# A nanobody against a thioredoxin family protein

The target is a thioredoxin family protein from Actinomycetota, possibly one domain of it.

Target sequence: MGRFGATQAPRVVLYKAEGCHLCGRAKAQLAELRDELGFELVEIAIDSDPELESRYRELIPVVEIDGERVCTYYVQPEPFRRKLAAAQAAAETTGL

Starting nanobody, numbered sequentially along the chain: QVQLQESGGGLVQAGGSLRLSCAASGSISSINVRTWYRQAPGKQREWVATMAYNGKKIYASSVEGRFTLSRDNAKNTVYLQMNSLKPEDTAVYYCNLVSRGLMYWGQGTQVTVSS

Every structure and outcome here reflects a computer model's view of the interface, and none was measured in a lab.

## CDR3 and the target's N-terminal strand

In which direction does L102V/M103N/Y104F push predicted binding? Downward. In the starting nanobody, our working design, M103 makes a backbone hydrogen bond to the target's T7 and rests against its A9, P10 and Q88. Polar asparagine may suit that spot poorly, but the mutant cannot be placed reliably, so its contacts are unknown.

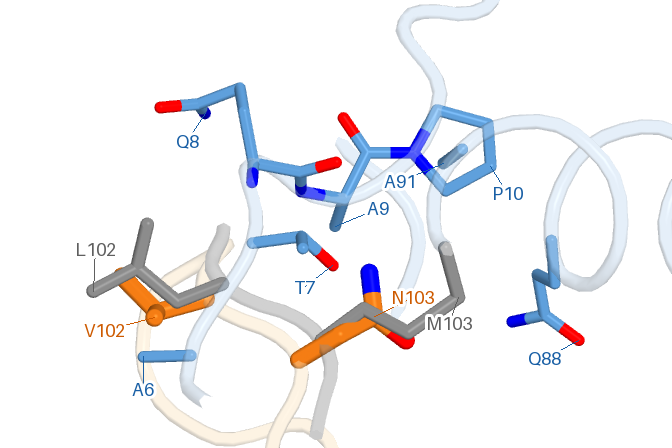
M103N and L102V near target T7, A9, P10 and Q88, with old side chains gray, new ones orange and target residues blue. These views use one predicted model apiece and draw its polar contacts as dashes; the discussion ignores those that don't recur across predictions.

What is the expected outcome of I58Y/L102I/M103K? Probably diminished binding, again with an uncertain pose. Lysine would bring a charge beside the target's nonpolar A9 and P10, and tyrosine adds bulk where I58 meets the target's E36 and R81.

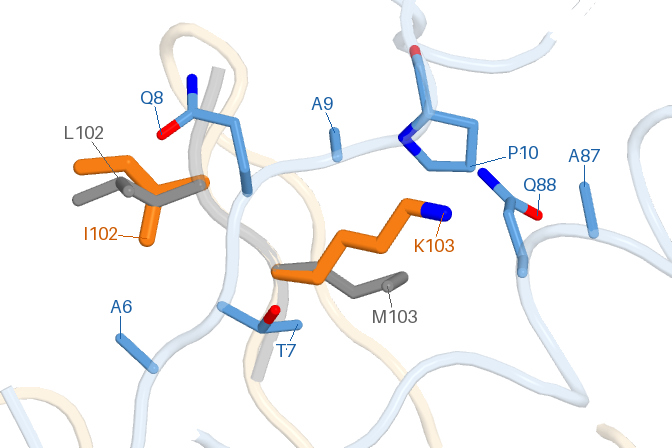
M103K and L102I near target T7, A9 and P10, overlaid on the earlier pose.

By our best estimate, does V33I/V98L/R100G strengthen, weaken or preserve binding? It weakens it. V33 lies against target residues E36 to G38, V98 touches the same glycine, and R100 has no stable partner. Both valines grow, but without a dependable pose we cannot confirm crowding.

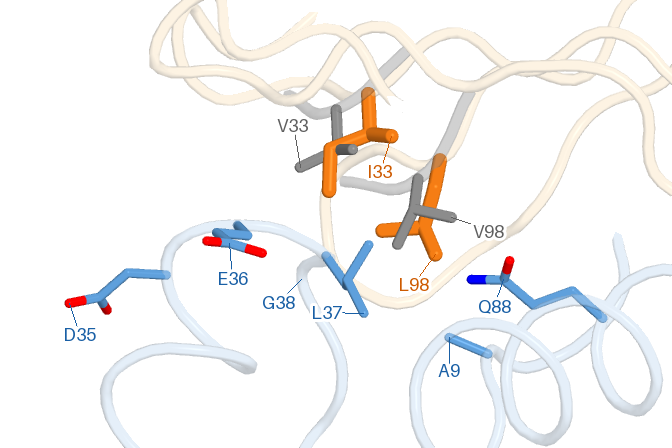
V33I and V98L beside target E36, L37 and G38.

Which way does M103I/Y104F move predicted binding? Down, with no clear placement. Phenylalanine keeps the ring that lies on the target's A6, and isoleucine keeps position 103 hydrophobic. Being nonpolar is apparently not enough; branching next to the hydrogen-bonded backbone may be awkward.

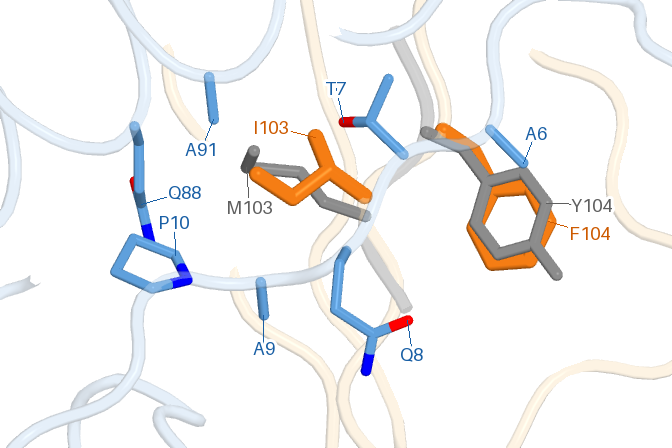
M103I and Y104F near target A6, T7, A9 and P10.

## CDR1, CDR2 and the helix ending at target L37

What should we expect from V33F/G101S/L102G? Probably poorer binding, and the pose is unresolved. A large ring replaces the valine against the target's helix end. Meanwhile G101, whose backbone bonds to the target's Q8 and A9, gains a side chain, so either region could be responsible.

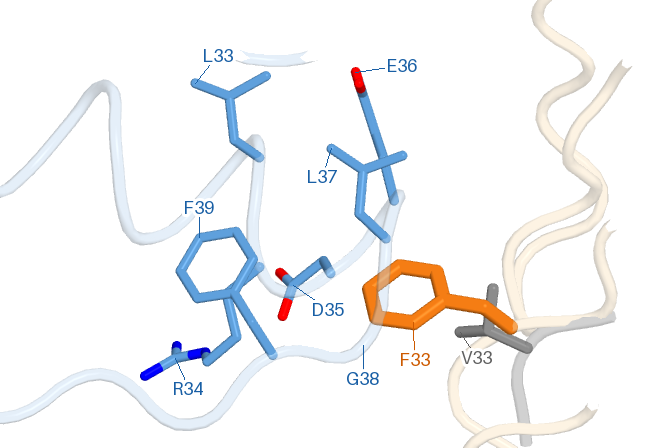
V33F beside target E36, L37 and G38, superimposed on the earlier pose.

Does V33I/Y53S/M103S strengthen, weaken or preserve binding? Weakens, by this estimate. The serines remove a ring that touches the target's D35 and the long side chain reaching its P10. No trustworthy structure shows whether these losses or the larger residue at 33 matter more.

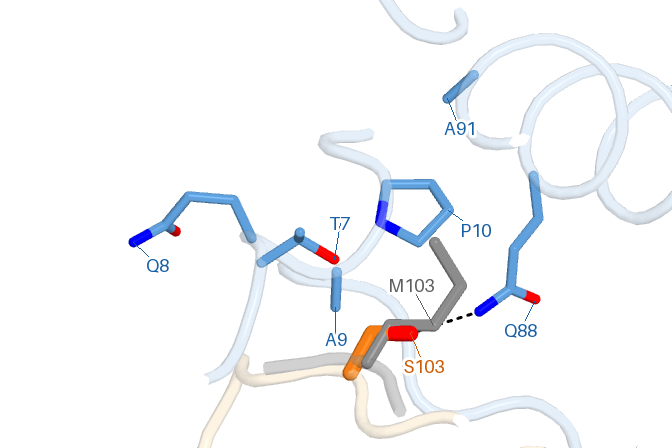
M103S near target T7, A9, P10 and Q88.

Where does I58S/V98A/Y104S send predicted binding? Downward, leaving the pose in doubt. All three side chains shrink, which plausibly thins the packing on the target's E36, R81, G38 and A6.

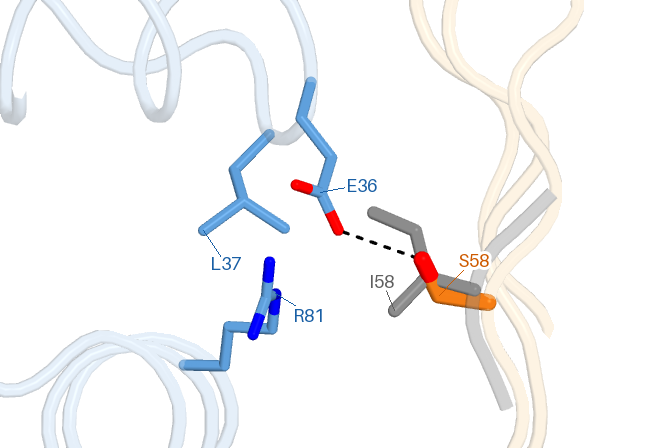
I58S beside target E36, L37 and R81.

What is the expected outcome of V33A/M103A? Probably improved binding. Of the valine's target partners, A33 keeps only L37. A103 gives up the target's P10 and Q88 but retains A9 and the backbone bond to T7.

New backbone bonds join binder Y53 to target E36 and binder G101 to target G38, although binder Y37 trades its hydrogen bond to target Q88 for packing. Smaller side chains may let the backbones fit together better, though we cannot divide the credit. This mutant becomes the working design.

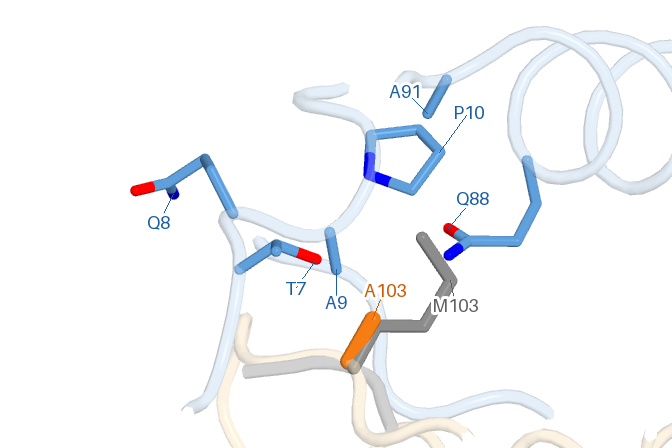
M103A near target T7, A9, P10 and Q88.

Would we estimate that A52K/G101L strengthens, weakens or preserves binding? Weakens. Where A52 simply touched the target's E36, lysine forms salt bridges with E32 and E36, but also approaches the positive R81. The nanobody shifts, and L101 lies on the target's R34 in place of glycine's backbone bonds to A9 and G38. The new salt bridges seem not to repay that rearrangement.

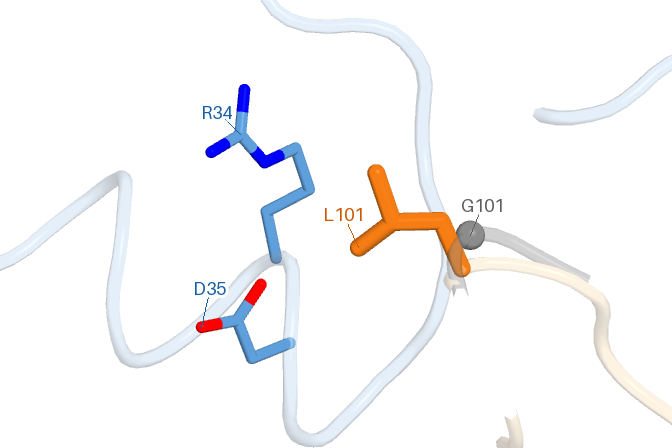
G101L near target R34 and D35, with the old binder overlaid on the new pose.

## The CDR3 loop around target G38

In which direction does V98A/L102G/Y104R push predicted binding? Sharply downward, with no settled pose. In the working design, V98 covers the target's G38, while L102 and Y104 both touch its A6. Trimming two side chains and charging the third probably strips away nonpolar contact.

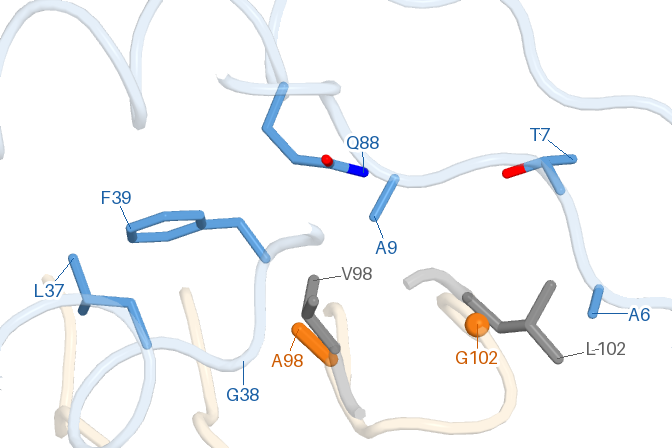
V98A and L102G near target A6, A9 and G38, set onto the earlier pose.

What do we expect of R100Y/G101D/Y104W? Probably much diminished binding. R100 only grazes the target's G38, but G101 bonds to the backbone of both G38 and A9. Aspartate there might be repelled by the target's E40, though the placement is too uncertain to tell.

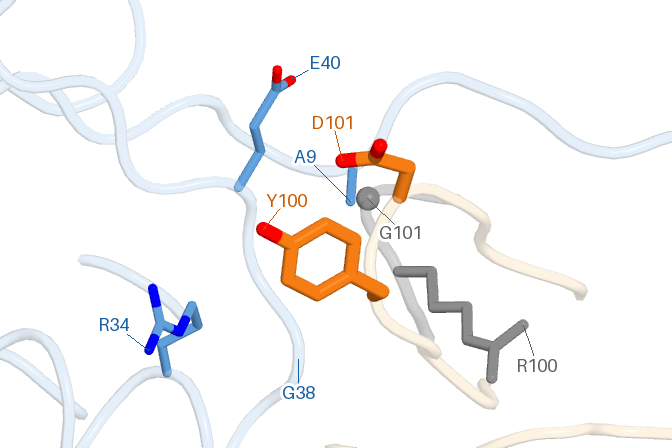
R100Y and G101D near target A9, G38 and E40, overlaid on the earlier pose.

Does Y53G/R100I/A103I strengthen, weaken or preserve binding? Weakens, by this estimate, and no reliable structure emerges. Glycine removes the ring lying on the target's E36 and may loosen the backbone bonded to it. Isoleucine also returns bulk to position 103, beside the target's T7.

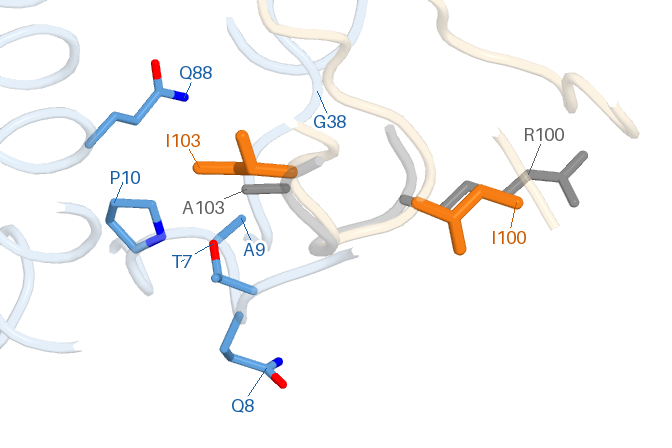
A103I and R100I near target T7, A9 and G38.

Which way does I31N/G101Q/A103F move predicted binding? Far down. I31 only brushes the target's D35, whereas binder positions 101 and 103 both hold the target's backbone. A ring at 103 may obstruct that pairing, but the mutant's pose is unclear.

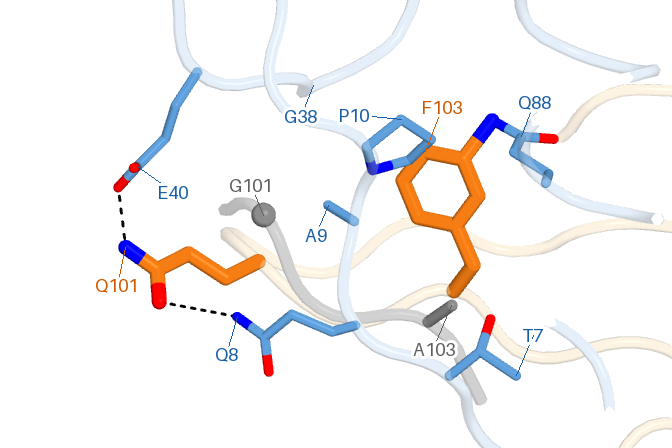
A103F and G101Q near target T7, A9, G38 and E40.

What is the expected outcome of S99Y/G101F/A103T? Probably much weaker binding, with no convincing placement. Two rings enter the loop beside the target's G38, which S99 scarcely touched, and threonine branches next to the bond with target T7. The loop may be unable to fit them all.

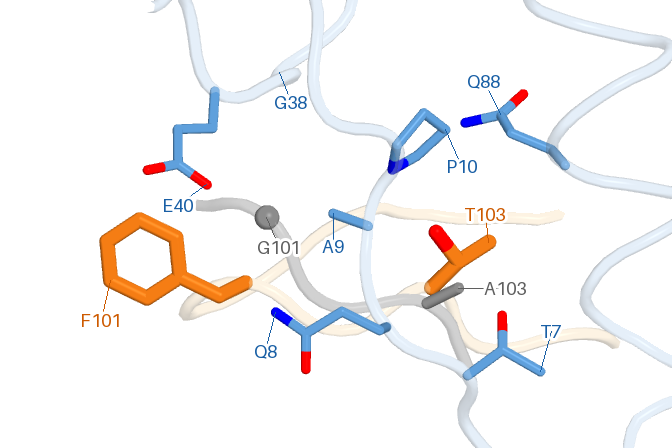
A103T and G101F near target T7, A9, G38 and E40.

By our estimate, does N96G/S99Y/R100G strengthen, weaken or preserve binding? It weakens it greatly and leaves the pose undetermined. N96 just reaches the target's Q88, and the other two its G38, so these slight contacts explain little. Two new glycines could make the loop too flexible.

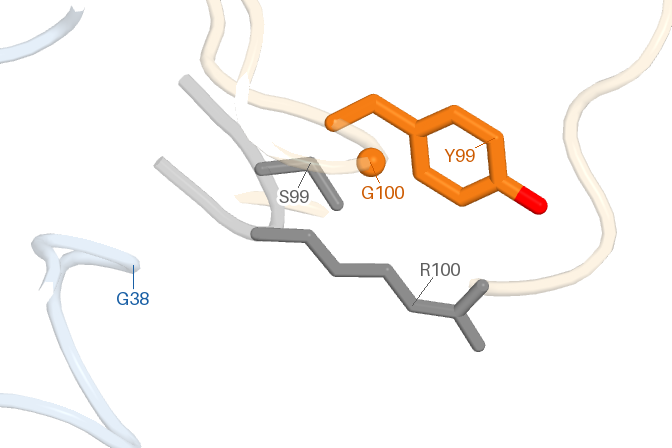
R100G and S99Y beside target G38, superimposed on the earlier pose.

In which direction does T50I/V98I/R100L push predicted binding? Upward. I98 keeps the valine's contact with the target's G38 and also reaches A9 and Q88, while L100 gains a backbone bond to G38. Position 50 goes from grazing the target's L37 to grazing R81, R82 and A85.

Binder W47 and I58 pick up target A86 and E78, although binder Y53 loses its backbone bond. Broader nonpolar packing may explain the gain. Shape could matter too, since leucine at 98 and isoleucine at 100 each appeared in poorer combinations. This is now the working design.

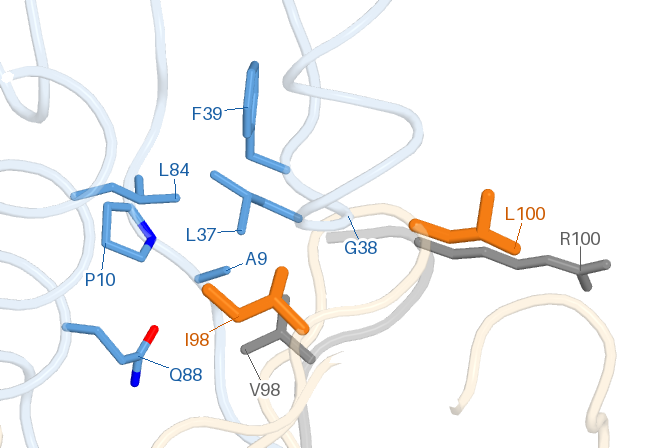
V98I and R100L near target A9, G38 and Q88.

## The loops flanking target E36 and G38

What should we expect from K56R/S99N/G101L? Probably greatly improved binding. K56 was resting on the target's E78; arginine instead forms a salt bridge with E36 and lies along R81, despite their like charges. Binder Y53 regains its backbone bond to E36, and binder N54 now touches that glutamate too.

N99, like serine, hardly meets the target. L101 keeps the backbone bond to target A9 but loses those to Q8 and G38. The network around E36 is a plausible source of the gain, though no replacement is isolated. G101L also accompanied A52K in a poorer mutant, so its value may depend on context. All three replacements enter the working design.

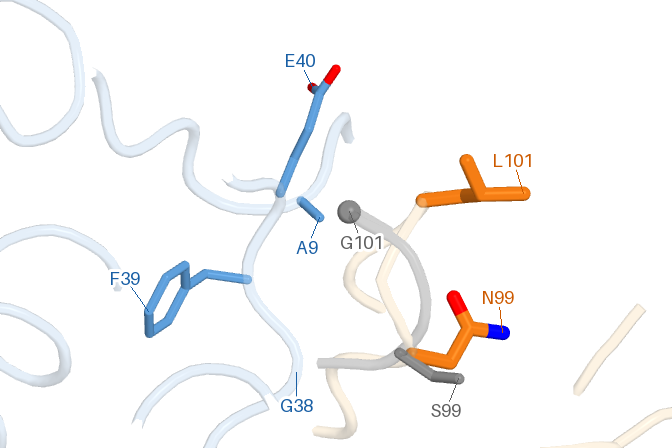
G101L and S99N near target A9, G38 and E40.

Does N54Y/N96S strengthen, weaken or preserve binding? Weakens it greatly, by this estimate, with no dependable pose. N54 hydrogen-bonds to the target's E36, and the much longer tyrosine is unlikely to reproduce that geometry. N96 barely meets the target's Q88, but it also changed in an earlier poor mutant and may support the loop.

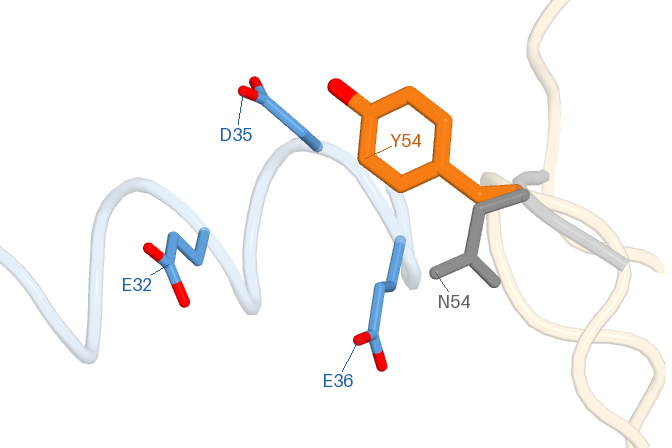
N54Y near target E32, D35 and E36, set onto the earlier pose.

## What the target wants from a binder

The best design carries V33A/T50I/K56R/V98I/S99N/R100L/G101L/M103A. It has a confidently modelled interface and is predicted to bind far better than the starting nanobody.

Its sequence: QVQLQESGGGLVQAGGSLRLSCAASGSISSINARTWYRQAPGKQREWVAIMAYNGRKIYASSVEGRFTLSRDNAKNTVYLQMNSLKPEDTAVYYCNLINLLLAYWGQGTQVTVSS

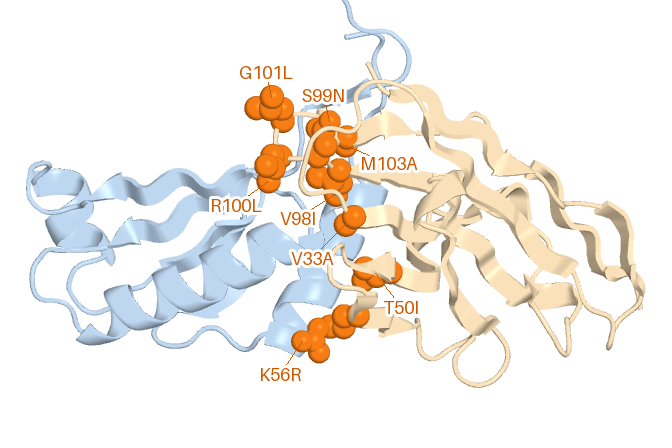
The final complex, with the target pale blue, the binder pale orange and side chains that differ from the start as orange spheres.

The predictions favor a binder that pairs with exposed target backbone: binder L101, A103 and W105 bond to target A9, T7 and G5, and binder L100 to target G38. They favor alanine at binder positions 33 and 103, and isoleucine at 98 to cover the target's P10, G38 and Q88.

Around the target's E36, they favor the backbone and ring of binder Y53, a short hydrogen-bond donor at 54 and arginine at 56. Binder Y37, W47, I50 and I58 supply aromatic and aliphatic packing along the target's helix from R81 to A89.

The predictions disfavor combinations that put larger residues at binder positions 33 or 103, lysine at 52, rings at 54 or 99 to 101, or new glycines in the binding loops. Since every mutant carries several replacements, these preferences are inferred from combinations.